The target was the N-terminal domain of glutathione S-transferase U23 from Arabidopsis thaliana: EEIILLDYWASMYGMRTRIALEEKKVKYEYREEDLSNKSPLLLQMNPIHKKIPVLIHEGKPICESIIQVQYIDELWPDTN

The starting binder was an antibody Fv: VH: QVQLVQSGAEVKKPGASVKVSCKASGYISPDNVTNWVRQAPGQGLEWMGEILFFDGDTYYDEKFQGRVTMTRDTSISTAYMELSRLRSDDTAVYYCARLVREGGLIYFYWGQGTTVTVSS VL: DIQMTQSPSFLSASVGDRVTITCRASQSVYKFLAWYQQKPEKAPKRLIYKASYRDSGVPSRFSGSGSGTEFTLTISSLQPEDFATYYCQQYMLLPITFGQGTKLEIK

A model of the two together, with the target as the first chain:
């Protein structure tokens, strides 16, 4: 149930995931990254690329925005 | 008070490259993104790409992929756009535009534009 | 790519008139839409972002509304300095795209 989005305010890729979450009315915690001093959580959850956005659902990271959007669509299917 | 100052007009032949600079006239937070937008004579606005100033990550319009390179020099608060293999239809005014986050606020700045003319 | 279509392409109005410009997106852009004003031989100036938020220093006579695929820019009482070309711009998906522009002339 807990959803965290690690993001950067000017990222167009992060914006895709924000839009998907907002459209589905999914409650999530937005965490803004300082790209000059990336958080320990970001480095832990995306150790290979160390990039945003990272969607964390129940402690499991999803590191690519296209995959994040597909994941959100799968878990909260649109009934309209 | 702060302005983005772009490099001067350029005249180029087809096949050449051009590099346009975009420098802040005073202090500007390095927490910014620079967009590049061009406008051909009598035409509308066309987005080319953006560069995140801190880490240099870039996102280009597919139309320019392989011909455009965006870079920055953090020590002088300057962003660059280089367009290679120029064609006559690259004749345009090239603008930089920066969104800057400072003190929790977001400021939006435009450069004055750089005219690039590509002719034989 | 998301196509942005403005209407009208050309508009003539008098000082004091209420003017409305419409922008239609080929697919939903939610509220990720901006409006720009460009005067001849000048850089564009952003007026509105997030469909309805005025940028700093933009007169209150400018307002934006809409979401999804249909958006409007309204000038409530046209002033002589509002002679310009107006563009909508979506920033929901890459590539960022602009409408074709609406040229506003003052009678």
């Amino acid at each position: 149930e807990e959803i965290i989005l690690l993001d950067y305010w000017a990222s167009m890729y992060g914006m895709r995931t924000r839009i998907a979450l907002e459209e589905k009315k999914v409650k999530y915690e937005y965490r803004e990254e300082d790209l000059s001093n990336k958080s320990p959580l970001l480095l832990q959850m995306n150790p290979i690329h160390k990039k945003i956005p990272v969607l964390i659902h129940e402690g499991k990271p999803i590191c690519e925005s296209i995959i994040q959007v597909q994941y959100i669509d799968e878990l909260w299917p649109d009934t309209n | 008070q702060v302005q983005l100052v772009q490099s001067g007009a350029e005249v180029k032949k087809p096949g050449a490259s051009v590099k346009v600079s975009c420098k802040a006239s005073g202090y500007i937070s390095p927490d910014n993104v620079t967009n590049w937008v061009r406008q051909a004579p009598g035409q509308g606005l066309e987005w080319m790409g953006e560069i995140l100033f801190f880490d240099g990550d870039t996102y280009y319009d597919e139309k320019f992929q392989g011909r455009v390179t965006m870079t920055r020099d953090t020590s002088i608060s300057t962003a660059y756009m280089e367009l290679s293999r120029l064609r006559s239809d690259d004749t345009a005014v090239y603008y930089c535009a920066r969104l800057v986050r400072e003190g929790g606020l977001i400021y939006f700045y435009w450069g004055q534009g750089t005219t690039v003319t590509v002719s034989s | 790519d998301i196509q942005m279509t403005q209407s009208p392409s050309f508009l003539s109005a008098s000082v004091g008139d209420r003017v409305t410009i419409t922008c239609r997106a080929s697919q939903s852009v939610y509220k990720f839409l901006a409006w720009y004003q460009q005067k001849p031989e000048k850089a564009p100036k952003r007026l509105i972002y997030k469909a309805s938020y005025r940028d700093s220093g933009v007169p209150s006579r400018f307002s934006g509304s809409g979401s999804g695929t249909e958006f409007t820019l309204t000038i409530s009482s046209l002033q002589p300095e509002d002679f310009a070309t107006y563009y909508c711009q979506q920033y929901m998906l890459l590539p960022i795209t602009f409408g074709q522009g609406t040229k506003l002339e003052i009678k």

The site comprised target loop residues Tyr8, Trp9, Ala10, Ser11, Leu35, Ser36, Lys38, Lys51 and Ile52, helical residues Met12, Tyr13, Met15, Arg16, Ile19 and Glu23, and strand residue Glu32. Binder residues are labelled VH or VL and numbered sequentially along each chain. All structures and outcomes below were computed with a structural model and, although plausible, remain untested. Each step was made on, and compared with, the best design so far, termed the incumbent.

## Step 1: VH Asp31→Met

VH Asp31, in CDR-H1, had no assignable contacts, because the starting Fv could not be placed reliably on the target. With methionine there, the Fv was predicted to bind more weakly, and the change was discarded. The variant's placement was also uncertain, leaving no structural explanation.

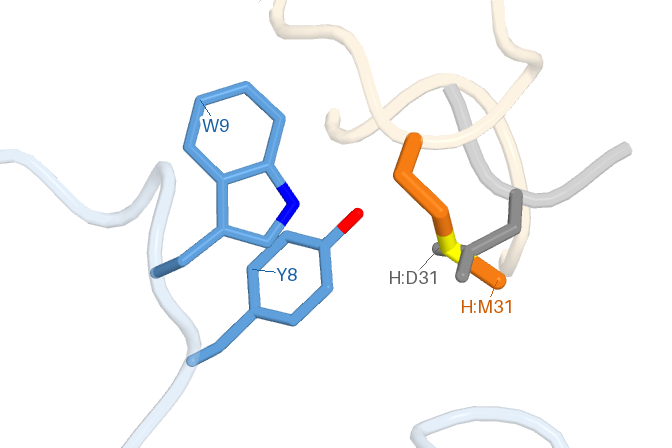
VH Asp31→Met near target Tyr8 and Trp9, with the old side chain in gray, the new one in orange and target residues in blue. Here and below, any dashes link polar atoms that lie close in one sampled model; the text follows the consensus of the predictions, so the two can differ.

## Step 2: VH Tyr59→Leu

Leucine replaced VH Tyr59, a CDR-H2 aromatic whose partners were likewise unknown. Affinity was expected to stay about the same. The smaller, aliphatic side chain did not settle the binding mode, and the starting design remained the incumbent.

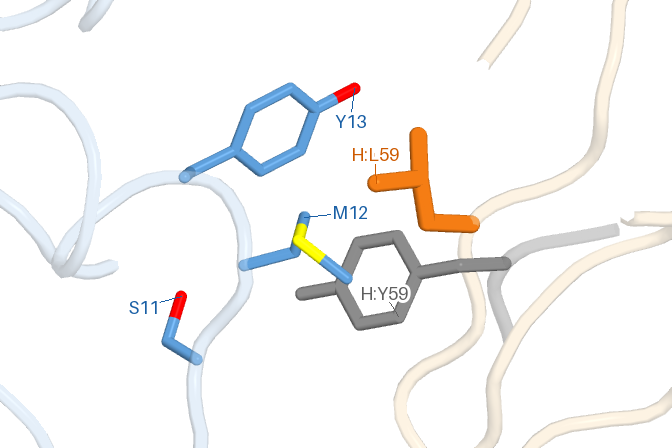
VH Tyr59→Leu, shown with target Ser11, Met12 and Tyr13.

## Step 3: VH Asp57→Glu

This change lengthened VH Asp57, another CDR-H2 residue without defined contacts, by a methylene while preserving its charge. It was predicted neither to stabilize nor to destabilize the complex appreciably. The orientation of the Fv stayed unresolved, and aspartate was retained.

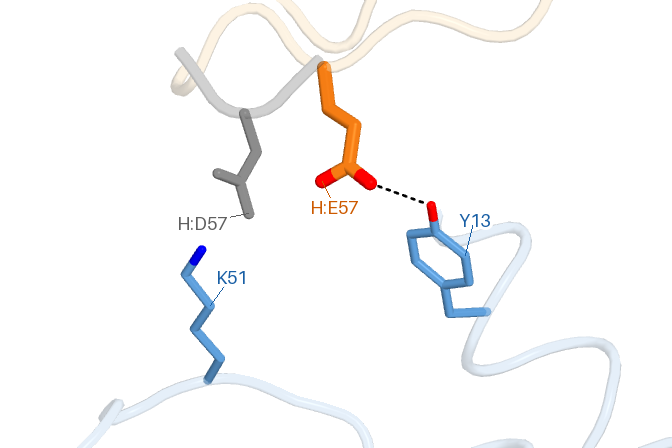
VH Asp57→Glu beside target Tyr13 and Lys51.

## Step 4: VH Phe54→Pro

VH Phe54, also in CDR-H2 and without known partners, was exchanged for proline. The variant was predicted to bind far more tightly and became the incumbent. A well-defined complex emerged, in which VH Pro54 rested against target Leu35 and Ser36. Proline is compact and restricts the backbone, so it may have shaped CDR-H2 to fit this target loop, or removed a ring too bulky for it.

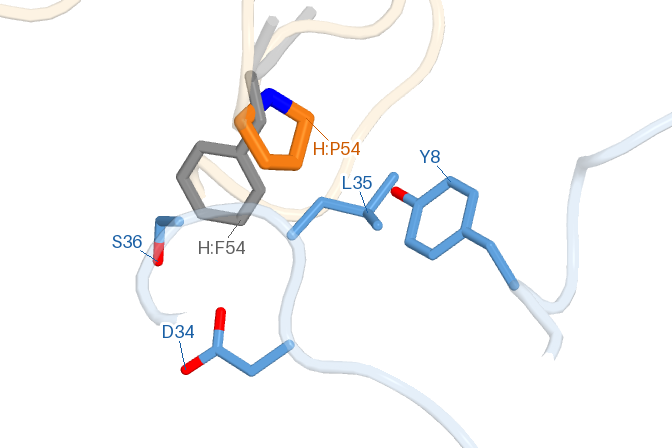
VH Phe54→Pro with target Tyr8, Asp34, Leu35 and Ser36.

## Step 5: VH Asp31→Phe/VL Phe32→Ile

In the incumbent, VH Asp31 hydrogen-bonded to target Tyr8 and Trp9 and lay against the latter, while VL Phe32, in CDR-L1, covered target Met15 and Ile19. Changing them to phenylalanine and isoleucine, respectively, was expected to reduce affinity sharply. The variant no longer had a dependable placement and was dropped. Phenylalanine cannot reproduce aspartate's hydrogen bonds, and isoleucine offers less surface than an aromatic ring; either loss could have been responsible.

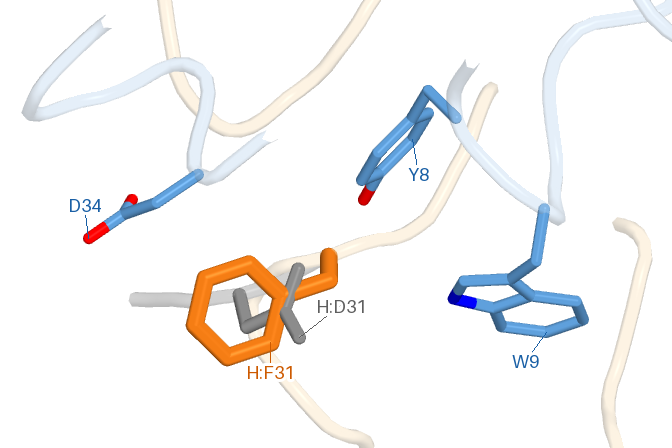
VH Asp31→Phe near target Tyr8, Trp9 and Asp34.

## Step 6: VH Leu52→Trp/VL Leu94→Pro

Two leucines were changed: VH Leu52 in CDR-H2, which touched target Tyr8, and VL Leu94 in CDR-L3, which touched target Met12 and Tyr13. The pair was predicted to stabilize the complex greatly and was carried forward.

VH Trp52 spanned target Tyr8, Ser11, Leu35 and Ile52, whereas VL Pro94 kept its predecessor's partners. VH Val33 and Pro54 gained contact with target Tyr8, although VH Asp57 no longer packed against target Lys51, nor VL Tyr91 against target Met12. Broader coverage by the indole and a stiffer CDR-L3 were both plausible causes, which this step alone could not separate.

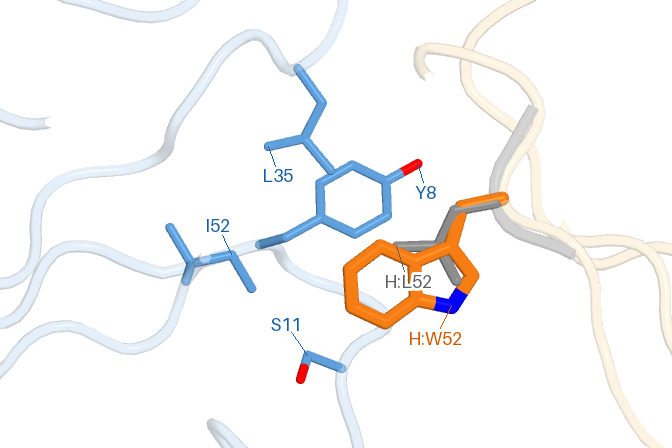
VH Leu52→Trp among target Tyr8, Ser11, Leu35 and Ile52.

## Step 7: VL Pro94→Glu

Glutamate was introduced where VL Pro94 met target Met12 and Tyr13. Weaker binding was predicted, so proline stayed. VL Glu94 reached target Met12 but not Tyr13. The salt bridge from VH Asp55 to target Lys38 also disappeared, as did the contact of VL Leu93 with target Arg16. A flexible, charged side chain probably suited this largely nonpolar patch poorly and let the Fv shift.

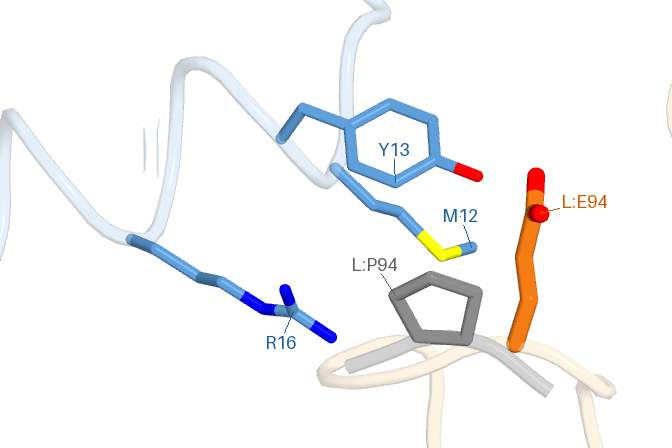
VL Pro94→Glu with target Met12, Tyr13 and Arg16.

## Step 8: VH Val33→Met

VH Val33, in CDR-H1, sat against target Tyr8 and Ala10. Its replacement by methionine was predicted to destabilize the complex severely and was rejected. No reliable arrangement of the partners remained. Since both residues are hydrophobic, shape was the likelier cause: the longer chain may not have fitted the space occupied by valine.

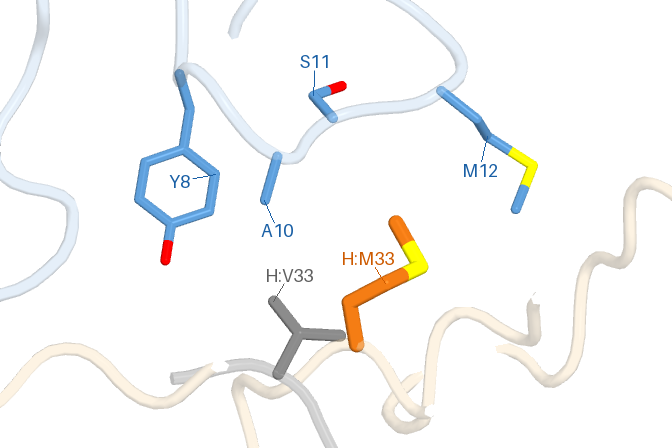
VH Val33→Met alongside target Tyr8, Ala10, Ser11 and Met12.

## Step 9: VH Asp55→Lys/VL Tyr30→Arg

VH Asp55, in CDR-H2, touched target Leu35 and paired with target Lys38. VL Tyr30, in CDR-L1, lay across target Ile19 and Glu23, hydrogen-bonding to the latter. With basic residues at both positions, the Fv was predicted to bind far more weakly, and the incumbent stood.

The new contacts could not be assigned with confidence. Charge reversal next to target Lys38 would presumably turn attraction into repulsion, but loss of the tyrosine ring may also have contributed.

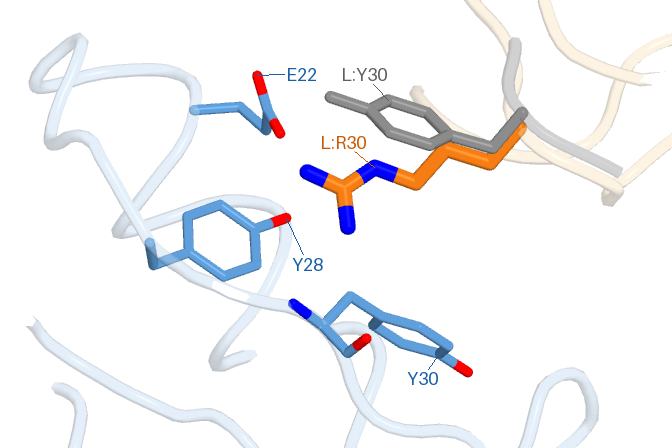
VL Tyr30→Arg near target Glu22, Tyr28 and Tyr30, with the old binder superimposed on the new pose.

## Step 10: VH Trp52→Asn/Asp55→Ile

This step replaced VH Trp52, which contacted target Tyr8, Ser11, Leu35 and Ile52, together with VH Asp55, the partner of target Leu35 and Lys38. A large reduction in affinity was expected, and neither change was kept. The binding mode again became indeterminate. Asparagine offers little hydrophobic surface and isoleucine cannot form a salt bridge, so either or both may have loosened the hold of CDR-H2.

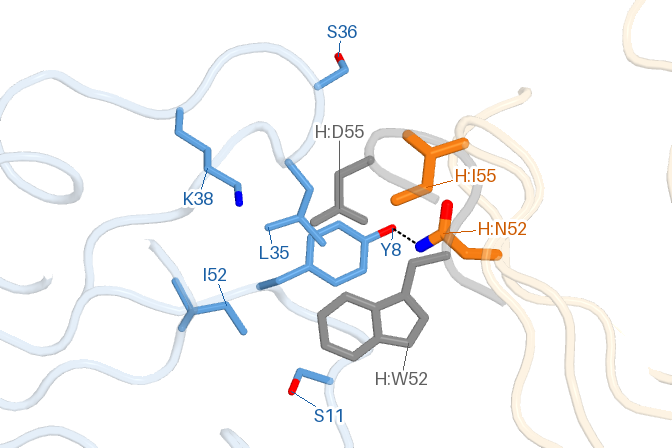
VH Trp52→Asn/Asp55→Ile with target Tyr8, Ser11, Leu35, Ser36, Lys38 and Ile52.

## Step 11: VH Trp52→Leu

VH Trp52 alone was returned to leucine, removing the ring that extended from target Tyr8 and Ser11 to Leu35 and Ile52. The revertant was predicted to bind about as tightly as the incumbent, which kept its tryptophan.

VH Leu52 touched target Tyr8, Ala10 and Ser11. Hydrogen bonds involving backbone atoms appeared between VH Asn32 and target Tyr8 and between VH Glu50 and target Met12. The packing of VH Asp31 moved from target Trp9 to Tyr8, while VH Val33 lost target Tyr8 and VL Tyr30 lost target Ile19. These adjustments apparently balanced out. With tryptophan dispensable, VL Leu94→Pro was the likely source of the gain in step 6.

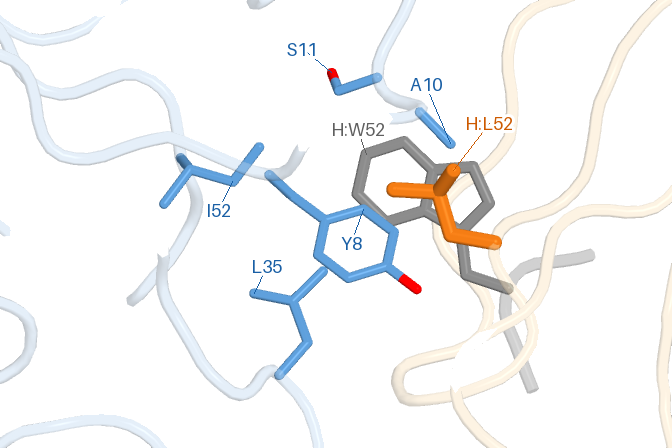
VH Trp52→Leu among target Tyr8, Ala10, Ser11, Leu35 and Ile52.

## Step 12: VL Tyr91→Gly/Leu93→Tyr

Within CDR-L3, VL Tyr91 only grazed target Met12 and Met15, and VL Leu93 leaned on target Arg16. The double change left predicted stability essentially unaltered and was not adopted.

The backbone of VL Gly91 hydrogen-bonded to target Arg16, and VL Tyr93 reached target Ile66. VH Asp31, Trp52 and Leu99 gained contacts with target Tyr8, Tyr13 and Ala10, respectively, but VH Pro54 lost its packing with target Leu35 and Ser36, and VH Arg101 with target Glu32. The interface seemed to have rearranged without net benefit.

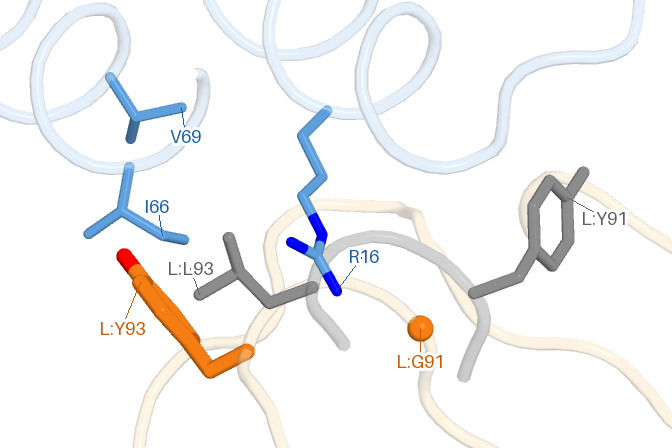
VL Tyr91→Gly/Leu93→Tyr near target Arg16, Ile66 and Val69, with the old binder superimposed on the new pose.

## Step 13: VH Tyr59→Trp/VL Met92→Leu/Leu93→Asp

Before this step, VH Tyr59 contacted target Tyr13, and the CDR-L3 residues VL Met92 and Leu93 contacted target Ile19 and Arg16, respectively. Little change in affinity was expected from the combination, and the incumbent was retained.

VH Trp59 still met target Tyr13, and VL Asp93 formed a salt bridge with target Arg16. However, VL Leu92 merely brushed target Met12, Met15 and Ile19, VH Val33 parted from target Tyr8, and the bridge between VH Asp55 and target Lys38 broke. These losses may have offset the new charge pair.

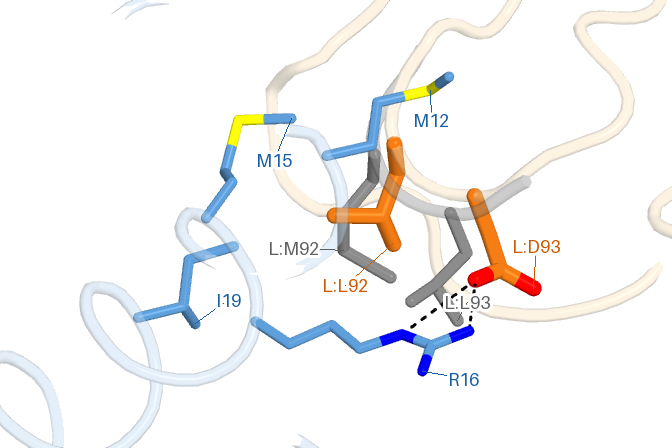
VL Met92→Leu/Leu93→Asp with target Met12, Met15, Arg16 and Ile19.

## Step 14: VH Arg101→Lys/VL Tyr53→Thr/Leu93→Asp

VH Arg101, in CDR-H3, lay against target Trp9 and Glu32 and formed a salt bridge with the latter. VL Tyr53, in CDR-L2, had no persistent target contact, and VL Leu93 touched target Arg16. Together, the three changes were expected to enhance affinity, and the variant became the incumbent.

VH Lys101 kept only the contact with target Trp9, VL Thr53 remained unengaged, and VL Asp93 again paired with target Arg16. Unlike in step 13, no contacts were lost at unchanged positions. The new salt bridge may therefore have yielded a net gain here, although none of the three changes was tested alone.

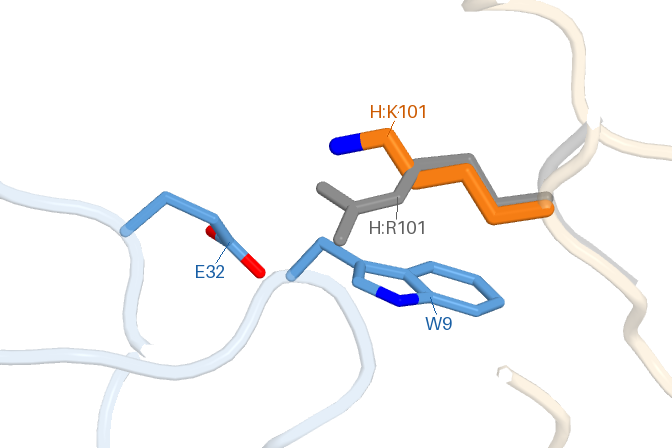
VH Arg101→Lys beside target Trp9 and Glu32.

## Step 15: VH Asp57→Glu/VL Met92→Phe/Asp93→Asn

VH Asp57 and VL Asp93 formed salt bridges with target Lys51 and Arg16, respectively, while VL Met92 touched target Ile19. The triple variant was predicted to bind slightly more weakly and was set aside.

VH Glu57 preserved its bridge, and VL Phe92 spread over target Met15, Arg16 and Ile19. VL Asn93 held target Arg16 by hydrogen bonding without a charge pair, and VL Tyr30 lost its hydrogen bond to target Glu23. The polar losses may have narrowly outweighed the added packing.

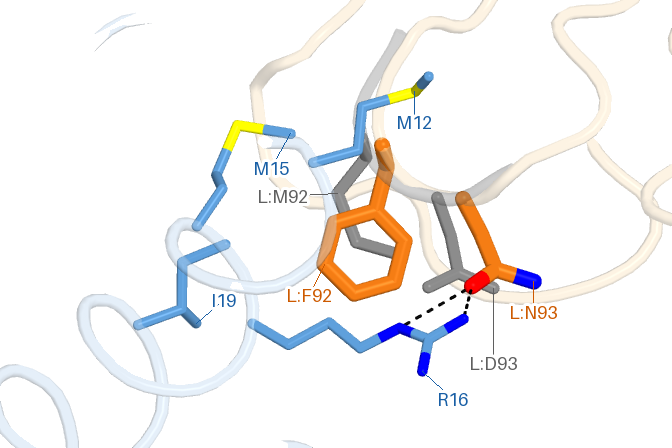
VL Met92→Phe/Asp93→Asn with target Met12, Met15, Arg16 and Ile19.

## Resulting design and site preferences

The best design was that of step 14, which was predicted to bind far more tightly than the starting Fv, through a confidently modelled interface. It carried VH Leu52→Trp/Phe54→Pro/Arg101→Lys and VL Tyr53→Thr/Leu93→Asp/Leu94→Pro.

Its sequence was: VH: QVQLVQSGAEVKKPGASVKVSCKASGYISPDNVTNWVRQAPGQGLEWMGEIWFPDGDTYYDEKFQGRVTMTRDTSISTAYMELSRLRSDDTAVYYCARLVKEGGLIYFYWGQGTTVTVSS VL: DIQMTQSPSFLSASVGDRVTITCRASQSVYKFLAWYQQKPEKAPKRLIYKASTRDSGVPSRFSGSGSGTEFTLTISSLQPEDFATYYCQQYMDPPITFGQGTKLEIK

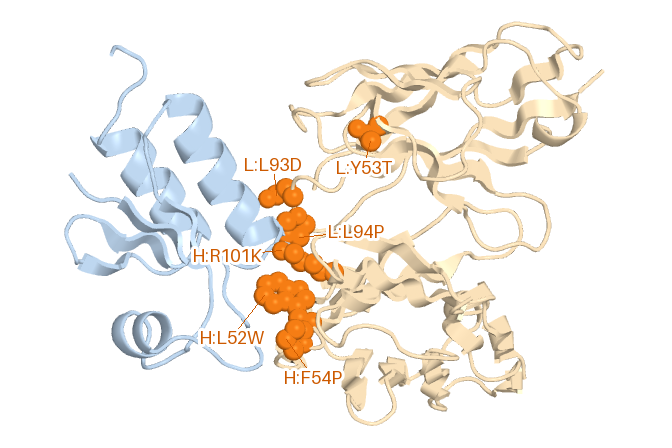
The whole final complex, with the target in pale blue, the binder in pale orange and side chains differing from the start as orange spheres.

The predictions most clearly favored proline at VH 54, against target Tyr8, Leu35 and Ser36, and at VL 94, against target Met12 and Tyr13. Around target Tyr8 to Ser11, they favored a hydrogen-bonding aspartate at VH 31, a compact valine at VH 33 and a hydrophobic residue at VH 52, where leucine and tryptophan served similarly. VH Leu99, Lys101 and Ile106 enclosed target Trp9. Aromatic and nonpolar side chains covered the helical surface: VH Tyr59 met target Tyr13, VL Ile96 met target Met12, and VL Tyr30, Phe32 and Met92 shared the stretch formed by target Met15, Ile19 and Glu23.

Acidic residues at VH 55, VH 57 and VL 93 complemented target Lys38, Lys51 and Arg16, respectively, although the value of each charge was not isolated. The predictions disfavored methionine at VH 31 or VH 33 and glutamate at VL 94. They also argued strongly against combinations that removed the acid at VH 31 or VH 55 together with an aromatic side chain at the interface.